# Mutating a minibinder against a Pseudomonas Mov34/MPN/PAD-1 protein

The target, a Mov34/MPN/PAD-1 family protein from Pseudomonas, presents a site built largely from β-strands. A binder has to satisfy their exposed backbone groups, cover the neighboring hydrophobic side chains and accommodate charged residues at the rim. All structures and binding effects here are computed predictions, not experimental findings.

Target sequence: MSPTLCFNCGLYADRQKAVPNETGGAILVVTDLKTKTIVIVDILPAPPDSETSPSHFIRGQEGQAKALKLVHNRTAGMVDYLGEWHSHPDGCPARSSQLDENLLNTLHRQMSIEGLPALMVIVAKGAVGFFLR

Starting binder: QPKLLEWSVDIPVAEDMNWDAVLEYLKEEAEEEEKEQPGLKVKVSKATGKDGTKYIRFRGTYPEDDDGKPVQFPLIDLKKLDKLKIQ

A model of the two together, with the target as the first chain:
């Protein structure tokens, strides 16, 4: 049975398909700069060239520029990339490690050039955590 | 110069969920997170999109000067959440 937040259904299903390996991908949002609000609308699955194991996930690049361009064009520029998600294996909570914090800091430096925050989402067994910087 | 994170994040709520119950649950989780993180305040509220989509809106702030600490929202327990479907 899928988890009940609409956005979370894809995350948990993707996690379960990859167990015991971690997986992850890009997060797609609509950003409202006037109200400083990020609306999470979708996630992308792991690119085929991603590095995965039971202990780490490094997102690849294959097909990502094309996928993001398609989404951007289909939504008349409303939907765009603003973050990363990844899974944790059984026994690991949906909390950030030092490596996860380093990833979020790197994303923050990139996004802050455009005046935007960075979003990270971690999906563990039965739980989801959200981190914004 | 000190900076406070001032962004909100909207997370969609499926139509078969009890929106008020989800809000109350997530407020409880936010209170727990505030106890674990000194200085953090997490506001949880309802939000509606232009097309009528229901959201839960999270806004986290550190009221004190800090070096851009990440705002950690409360952990969402998916089993507890799944119990809040409209019957």
């Amino acid at each position: 049975m899928s988890p009940t937040l609409c956005f979370n259904c894809g995350l948990y299903a993707d996690r379960q398909k990859a167990v015991p390996n971690e997986t992850g991908g890009a997060i797609l949002v609509v950003t409202d700069l006037k109200t400083k609000t990020i609306v999470i609308v979708d996630i992308l699955p792991a690119p085929p060239d991603s590095e995965t194991s039971p202990s780490h996930f490094i997102r690849g690049q294959e097909g990502q520029a094309k996928a993001l361009k398609l989404v951007h064009n289909r939504t008349a520029g409303m939907v765009d990339y603003l973050g990363e998600w990844h899974s944790h294996p059984d026994g690991c909570p949906a909390r950030s490690s030092q490596l996860d914090e380093n990833l979020l800091n790197t994303l923050h430096r990139q996004m802050s050039i455009e005046g935007l925050p960075a979003l990270m989402v971690i999906v563990a067994k039965g739980a989801v955590g959200f981190f914004l910087r | 110069q000190p900076k406070l994170l001032e962004w909100s994040v909207d997370i969609p709520v499926a139509e078969d969920m009890n929106w008020d119950a989800v809000l109350e649950y997530l407020k409880e989780e936010a209170e727990e997170e505030e106890k674990e993180q000194p200085g953090l305040k997490v506001k949880v509220s309802k939000a509606t999109g232009k097309d009528g989509t229901k959201y839960i809106r999270f806004r986290g702030t550190y009221p004190e000067d800090d070096d851009g600490k990440p705002v950690q929202f409360p952990l969402i327990d998916l089993k507890k959440l799944d119990k809040l479907k409209i019957q």

The 87-residue binder pairs its first strand with the target's Lys36 to Ile40, and its fourth with the target's Val128 to Leu132. Each candidate is made from, and compared with, the parent sequence, meaning the best design so far. Mutations are always in the binder.

## S8K and D10F

Ser8 pairs backbones with the target's Lys36 and Ile38. Asp10 does so with Ile38 and Ile40, and rests against Val39. Swapping in S8K and D10F is predicted to leave a weaker binder, so neither is kept.

The pairing survives, Lys8 hydrogen-bonds to the backbone of target Thr35, and Phe10 covers Thr37 and Val39. The binder's Trp7 and Pro12 lose target Thr31 and Phe7 respectively, which may offset these additions.

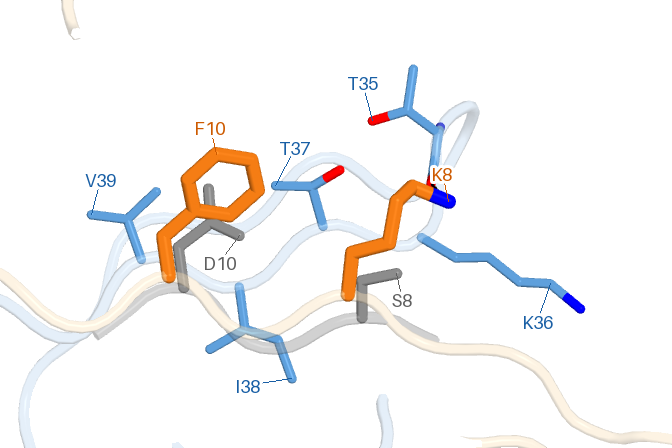
S8K and D10F beside target Thr35 to Val39, with old side chains gray, new ones orange and target residues blue. Dashes in these pictures mark polar contacts in a single prediction; the text goes by what most predictions agree on, which may be fewer bonds.

## W7Q and P70D

Trp7 nestles among target Thr31, Leu33, Lys36, Thr37, Ile38, Leu116 and Pro117, while Pro70 lies against Leu104 and Arg133. W7Q with P70D is expected to weaken binding greatly, and the parent sequence stays.

Asp70 forms a salt bridge with target Arg133, but Gln7 only grazes its surroundings. Losing the indole from a largely nonpolar pocket is the likeliest cause, though the lost proline may contribute.

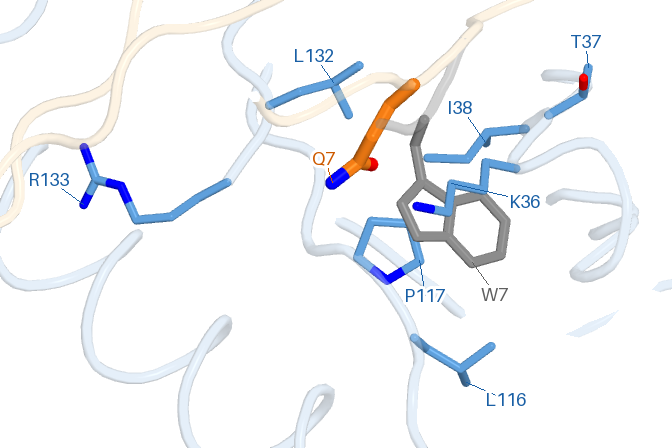
W7Q among target Lys36, Ile38, Leu116, Pro117 and Leu132.

## D10N and L81K

Asp10 sits against target Val39, and Leu81, in the binder's second helix, against target Leu5. After D10N and L81K, the binder shows a predicted loss in affinity, and both are dropped.

Asn10 keeps the aspartate's contacts, whereas Lys81 leaves target Leu5 and just brushes Cys9. A charged side chain probably suits that hydrophobic spot poorly, although removing the charge at position 10 could also matter.

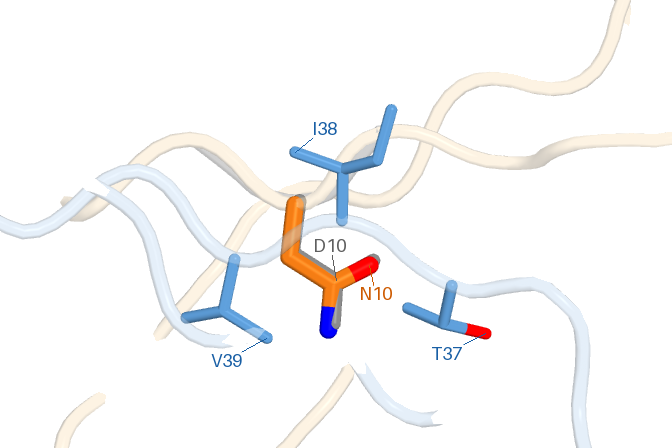
D10N next to target Thr37, Ile38 and Val39.

## K69D and L78A

Lys69 only skims target Arg133. Leu78 fits against target Tyr12, Gly126, Ala127 and Val128, with a backbone bond to Gly126. The computed call on K69D with L78A is worse, so the parent sequence stands.

Asp69 finds no lasting partner. Ala78 retains the backbone bond but no longer reaches target Ala127 or Val128, suggesting that a methyl group underfills this recess.

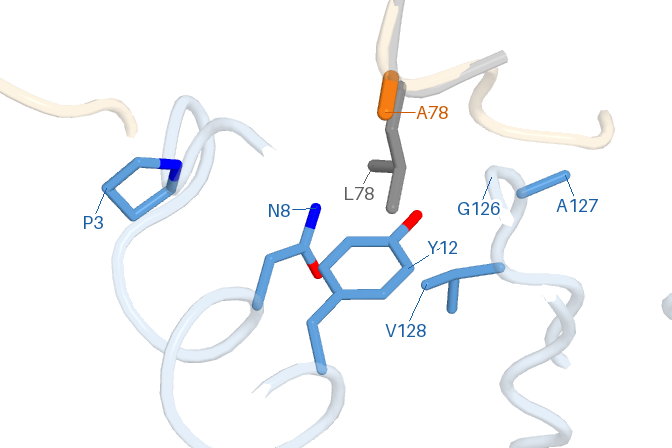
L78A near target Tyr12, Gly126, Ala127 and Val128.

## S8E and V71L

Ser8 and Val71 contribute backbone bonds, the former to target Lys36 and Ile38 and the latter to Leu132. The bottom line on S8E with V71L is that predicted binding is about the same, and the parent sequence is retained.

Those bonds persist, which may explain the tolerance, and Glu8 adds a hydrogen bond to target Thr37. The binder's Asp67 loses its bond to target Arg133, and its Val13 loses target Leu5, so those losses need not signal trouble.

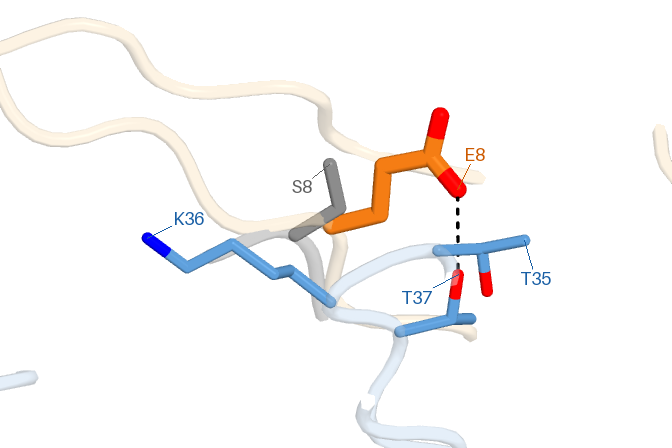
S8E alongside target Thr35, Lys36 and Thr37.

## V9K and I76L

Val9 lies against target Ile40 and Leu132. Ile76 touches Phe130 and pairs with the backbone of Val128. Swapping in V9K and I76L is predicted to leave a far weaker binder, and the candidate is discarded.

The model cannot place this binder reliably, so there are no contacts to interpret. A lysine between hydrophobic residues is a plausible culprit, but leucine also gives up the β-branching that favors a strand.

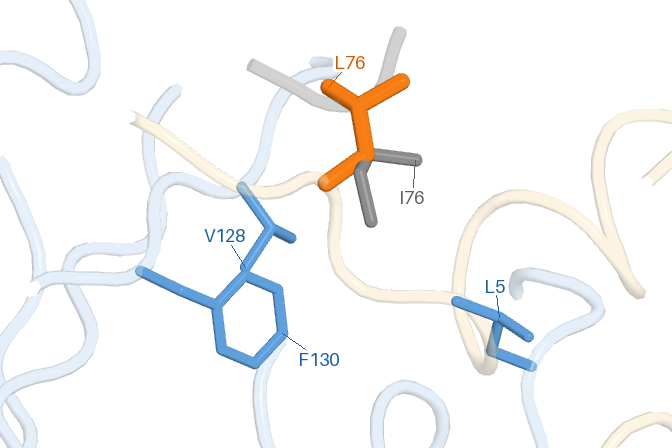
I76L laid onto the parent's pose, near target Leu5, Val128 and Phe130.

## P70I and L81F

Pro70 rests on target Leu104 and Arg133, and Leu81 on target Leu5. P70I with L81F is expected to weaken binding sharply, so neither carries forward.

The binder docks differently, with Ile70 on target Val39 and Phe81 lacking a stable contact. The proline may help shape the loop entering the fourth strand, or phenylalanine may be too bulky at position 81.

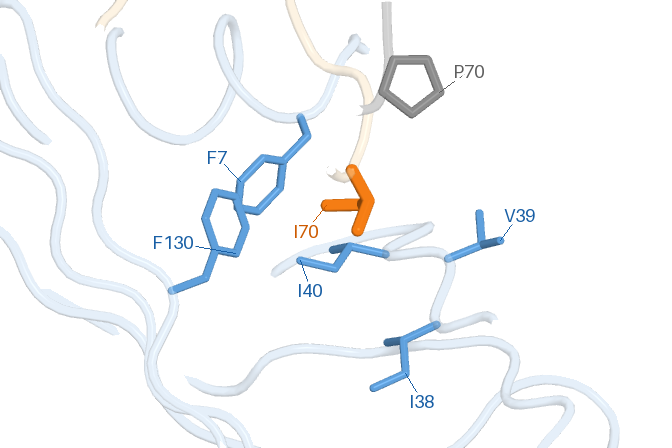
P70I near target Phe7, Val39, Ile40 and Phe130, with the old binder laid onto the new pose.

## I11Y and Q72V

Ile11 contacts target Phe130, and Gln72 contacts Phe131. After I11Y and Q72V, modelled affinity falls below that of the parent sequence, which remains in place.

Val72 still meets target Phe131, while Tyr11 keeps Phe130, adds Phe7 and hydrogen-bonds to Asn8. However, the binder's Val13 and Leu81 both lose target Leu5, so the larger ring may disturb packing nearby.

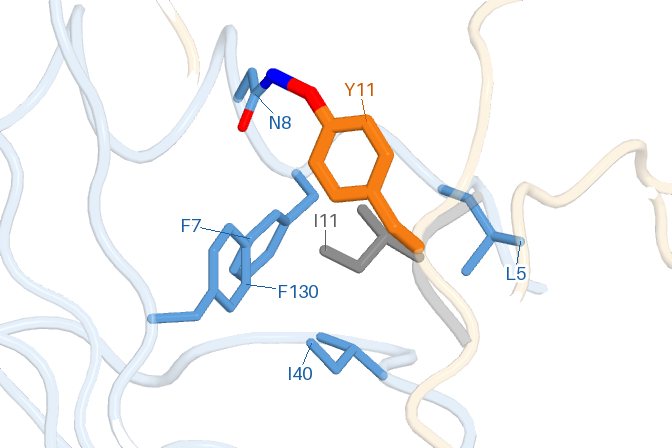
I11Y among target Leu5, Phe7, Asn8, Ile40 and Phe130.

## F73Y and L81V

Phe73 pairs with the backbone of target Phe130 and covers both it and Leu132. Leu81 touches target Leu5. For F73Y with L81V, the predicted call is worse, and both are set aside.

Tyr73 keeps the same partners, while Val81 shifts to target Thr4. The cost could come from placing a hydroxyl in nonpolar surroundings or from uncovering target Leu5.

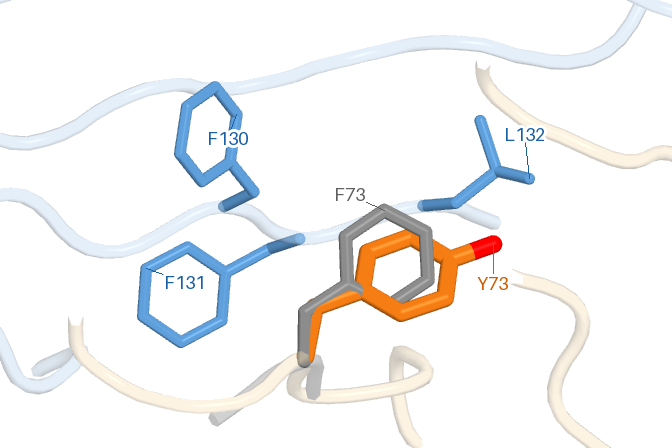
F73Y against target Phe130, Phe131 and Leu132.

## D67E and K69M

Asp67 makes a backbone hydrogen bond to target Arg133, which Lys69 only skims. The bottom line on D67E with K69M is much poorer predicted binding, leaving the parent sequence unchanged.

The binder adopts another pose, with Met69 pairing backbones with target Cys6 and Glu67 faintly touching Phe7 and Asn8. The original contacts do not explain so large a change.

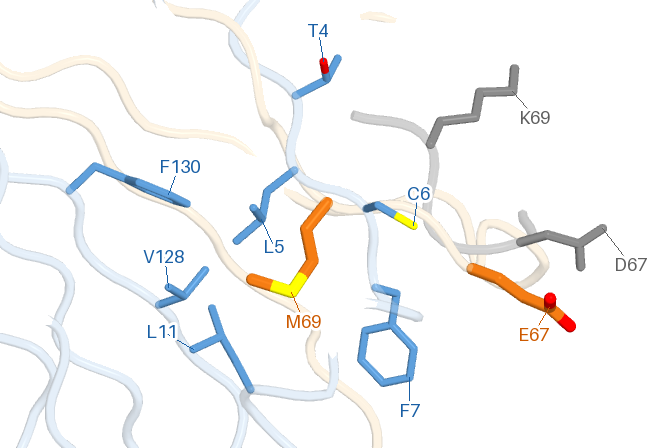
D67E and K69M near target Leu5, Cys6, Phe7 and Phe130, with the old binder laid onto the new pose.

## A14L and I76A

Ala14 lightly touches target Thr4 and Cys6, while Ile76 leans on Phe130 and pairs with Val128. Swapping in A14L and I76A gives a much weaker binder in the model, so neither is adopted.

Leu14 spreads across target Pro3 to Cys6. Ala76 keeps its backbone bond but loses target Phe130, and the binder's Leu78 slips off Val128. A gap beside the strand pairing probably outweighs the extra contact at the edge.

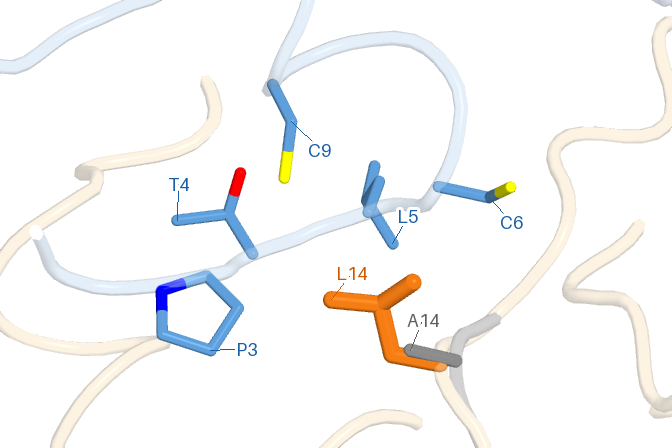
A14L beside target Pro3, Thr4, Leu5 and Cys6.

## F73H and L78V

Phe73 covers target Phe130 and Leu132, and Leu78 spans Tyr12 and Gly126 to Val128. F73H with L78V is expected to weaken binding, and the parent sequence is kept.

Both backbone bonds hold, but His73 loses target Leu132 and Val78, like alanine before it, loses Ala127 and Val128. Each smaller side chain seems to leave hydrophobic surface uncovered.

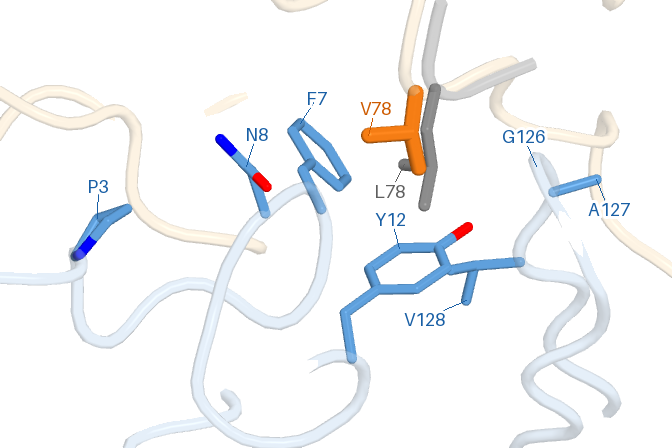
L78V near target Tyr12, Gly126, Ala127 and Val128.

## E6Y and M17K

Glu6 forms a salt bridge with target Lys36, and Met17 touches Thr4. After E6Y and M17K, the binder shows lower computed affinity, and the pair is dropped.

Tyr6 lies against target Lys36 and hydrogen-bonds to it, but cannot balance its charge. Lys17 holds no consistent contact. Either loss could account for the result.

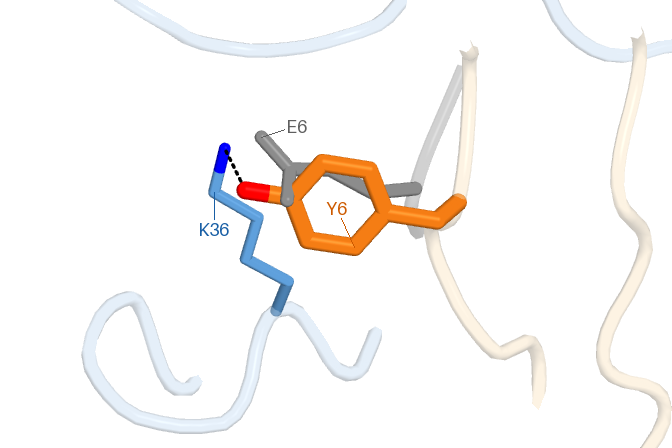
E6Y next to target Lys36.

## D10N and K85Q

Asp10 pairs with target Ile38 and Ile40 and touches Val39, while Lys85 grazes Thr4. The modelled call on D10N with K85Q is worse, so the parent sequence stays.

Asn10 preserves those contacts and Gln85 grazes target Pro3, so the contacts explain little. All the candidates lacking Asp10 fare worse, hinting that its carboxylate matters, but each carries another mutation.

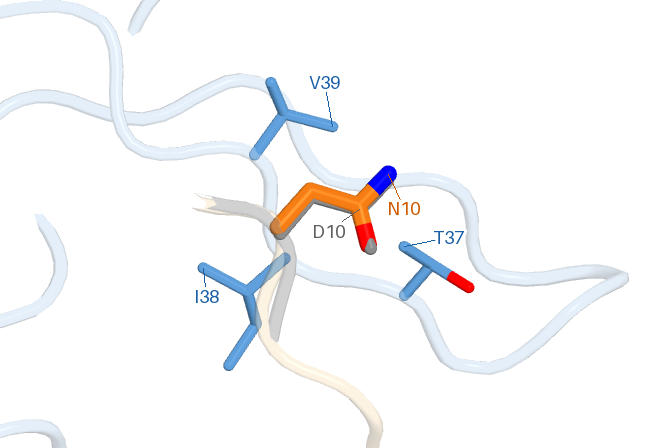
D10N alongside target Thr37, Ile38 and Val39.

## I76V and L78M

Ile76 rests on target Phe130, and Leu78 on Tyr12 and Gly126 to Val128. The bottom line on I76V with L78M is poorer predicted binding, and neither is kept.

Val76 still reaches target Phe130, while Met78 trades Tyr12 for Asn8. Since both replacements are hydrophobic, this region appears sensitive to shape as well as polarity.

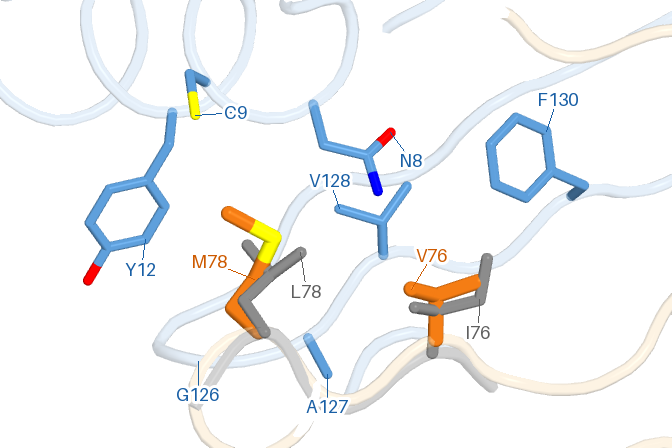
I76V and L78M near target Asn8, Tyr12, Val128 and Phe130.

## L5K and A14P

The binder's Leu5 touches target Leu132, and Ala14 lightly touches Thr4 and Cys6. Swapping in L5K and A14P is predicted to leave a stronger binder, which becomes the parent sequence.

Lys5 hydrogen-bonds to the backbone of target Arg133, and the binder's Tyr62 now covers Leu132. Its Arg59 also bonds to the backbones of target Thr35 and Lys36. Pro14 only grazes target Cys6 but may stiffen its own loop. The gain may reflect this rearrangement and cannot be assigned to either mutation alone.

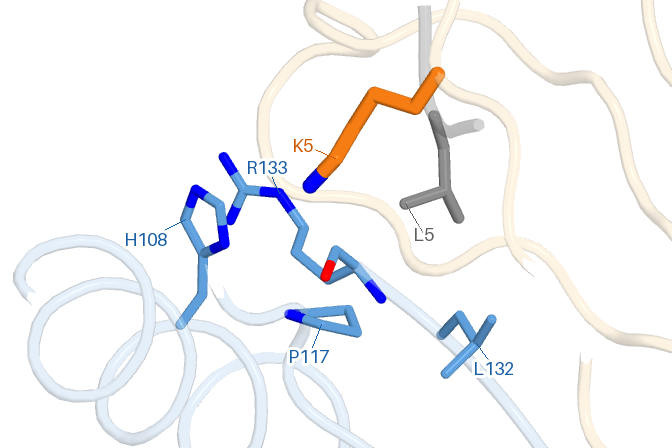
L5K among target His108, Pro117, Leu132 and Arg133.

## P70Y and L81S

In the new parent sequence, Pro70 sits on target Glu101, Leu104 and Phe131, while Leu81 just brushes Asn8. P70Y with L81S is expected to weaken binding, so neither carries forward.

Tyr70 keeps the proline's partners and hydrogen-bonds to target Ser96, while Ser81 makes no lasting contact. The binder's Gly68 loses a backbone bond to target Asn105, and its Leu78 loses Ala127. Altered loop geometry or weaker support from the helix could be responsible.

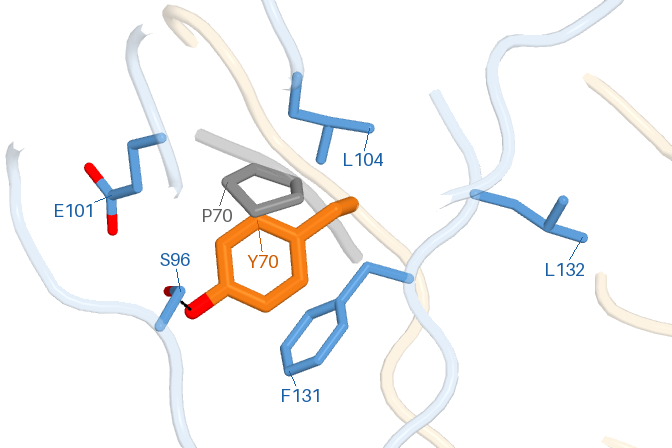
P70Y near target Ser96, Glu101, Leu104 and Phe131.

## P74L and L75N

Pro74 scarcely meets target Phe130, and Leu75 lies against Ala94 and Ala127. After P74L and L75N, the binder shows a predicted gain in affinity and becomes the parent sequence.

Leu74 both contacts target Phe130 and pairs with its backbone, while Asn75 settles against Arg95. Proline lacks an amide hydrogen, so replacing it plausibly lets the strand pair more fully. Asparagine may also suit its charged neighbor, and the two effects are not separated.

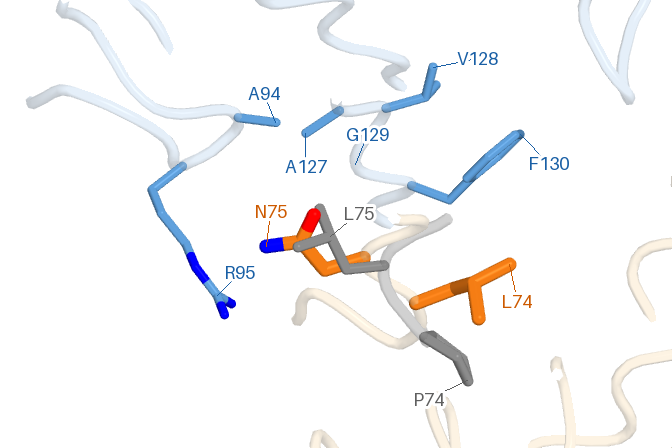
P74L and L75N beside target Ala94, Arg95 and Ala127 to Phe130.

## The resulting design

The best design overall carries L5K, A14P, P74L and L75N. It is predicted to bind better than the starting binder, with a confidently modelled interface.

Final binder: QPKLKEWSVDIPVPEDMNWDAVLEYLKEEAEEEEKEQPGLKVKVSKATGKDGTKYIRFRGTYPEDDDGKPVQFLNIDLKKLDKLKIQ

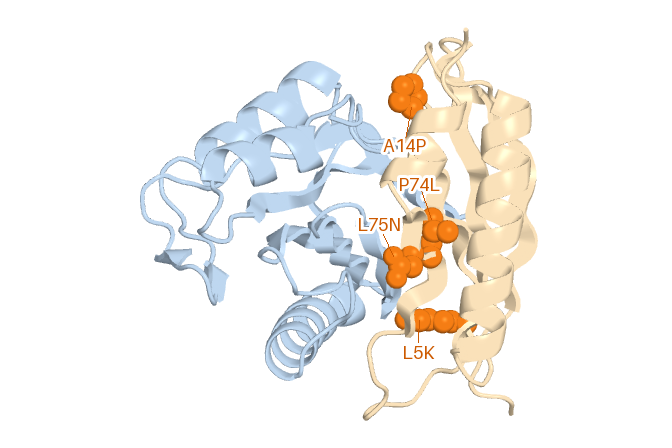
The final complex, with the target pale blue, the binder pale orange and side chains that differ from the start as orange spheres.

## What this target wants from a binder

The predictions favor backbone pairing along both target strands, through binder positions 8 and 10 on one side and 71, 73, 74 and 76 on the other. Because mutations come in pairs, individual side-chain preferences remain inferences.

Well-fitted hydrophobic residues appear to carry the interface. The binder's Trp7 fills the pocket by target Ile38, Leu116 and Pro117, and Val9 covers Ile40. Ile11, Phe73, Leu74 and Ile76 gather around target Phe130, Leu78 fits by Tyr12 and Val128, and Leu81 meets target Leu5.

At the rim, the models favor keeping the binder's Glu6, Asp10, Pro70 and the loop around Asp67, while Glu33 forms a salt bridge with target Arg95. Lys5 with Pro14, and Leu74 with Asn75, are favored as pairs, although Lys5 holds no steady target contact in the final model.

The predictions argue against polar or charged replacements at the hydrophobic anchors, smaller side chains at 76 and 78, and probably proline at 74. They also discourage trading a well-fitted anchor for extra contacts at the edge of the site.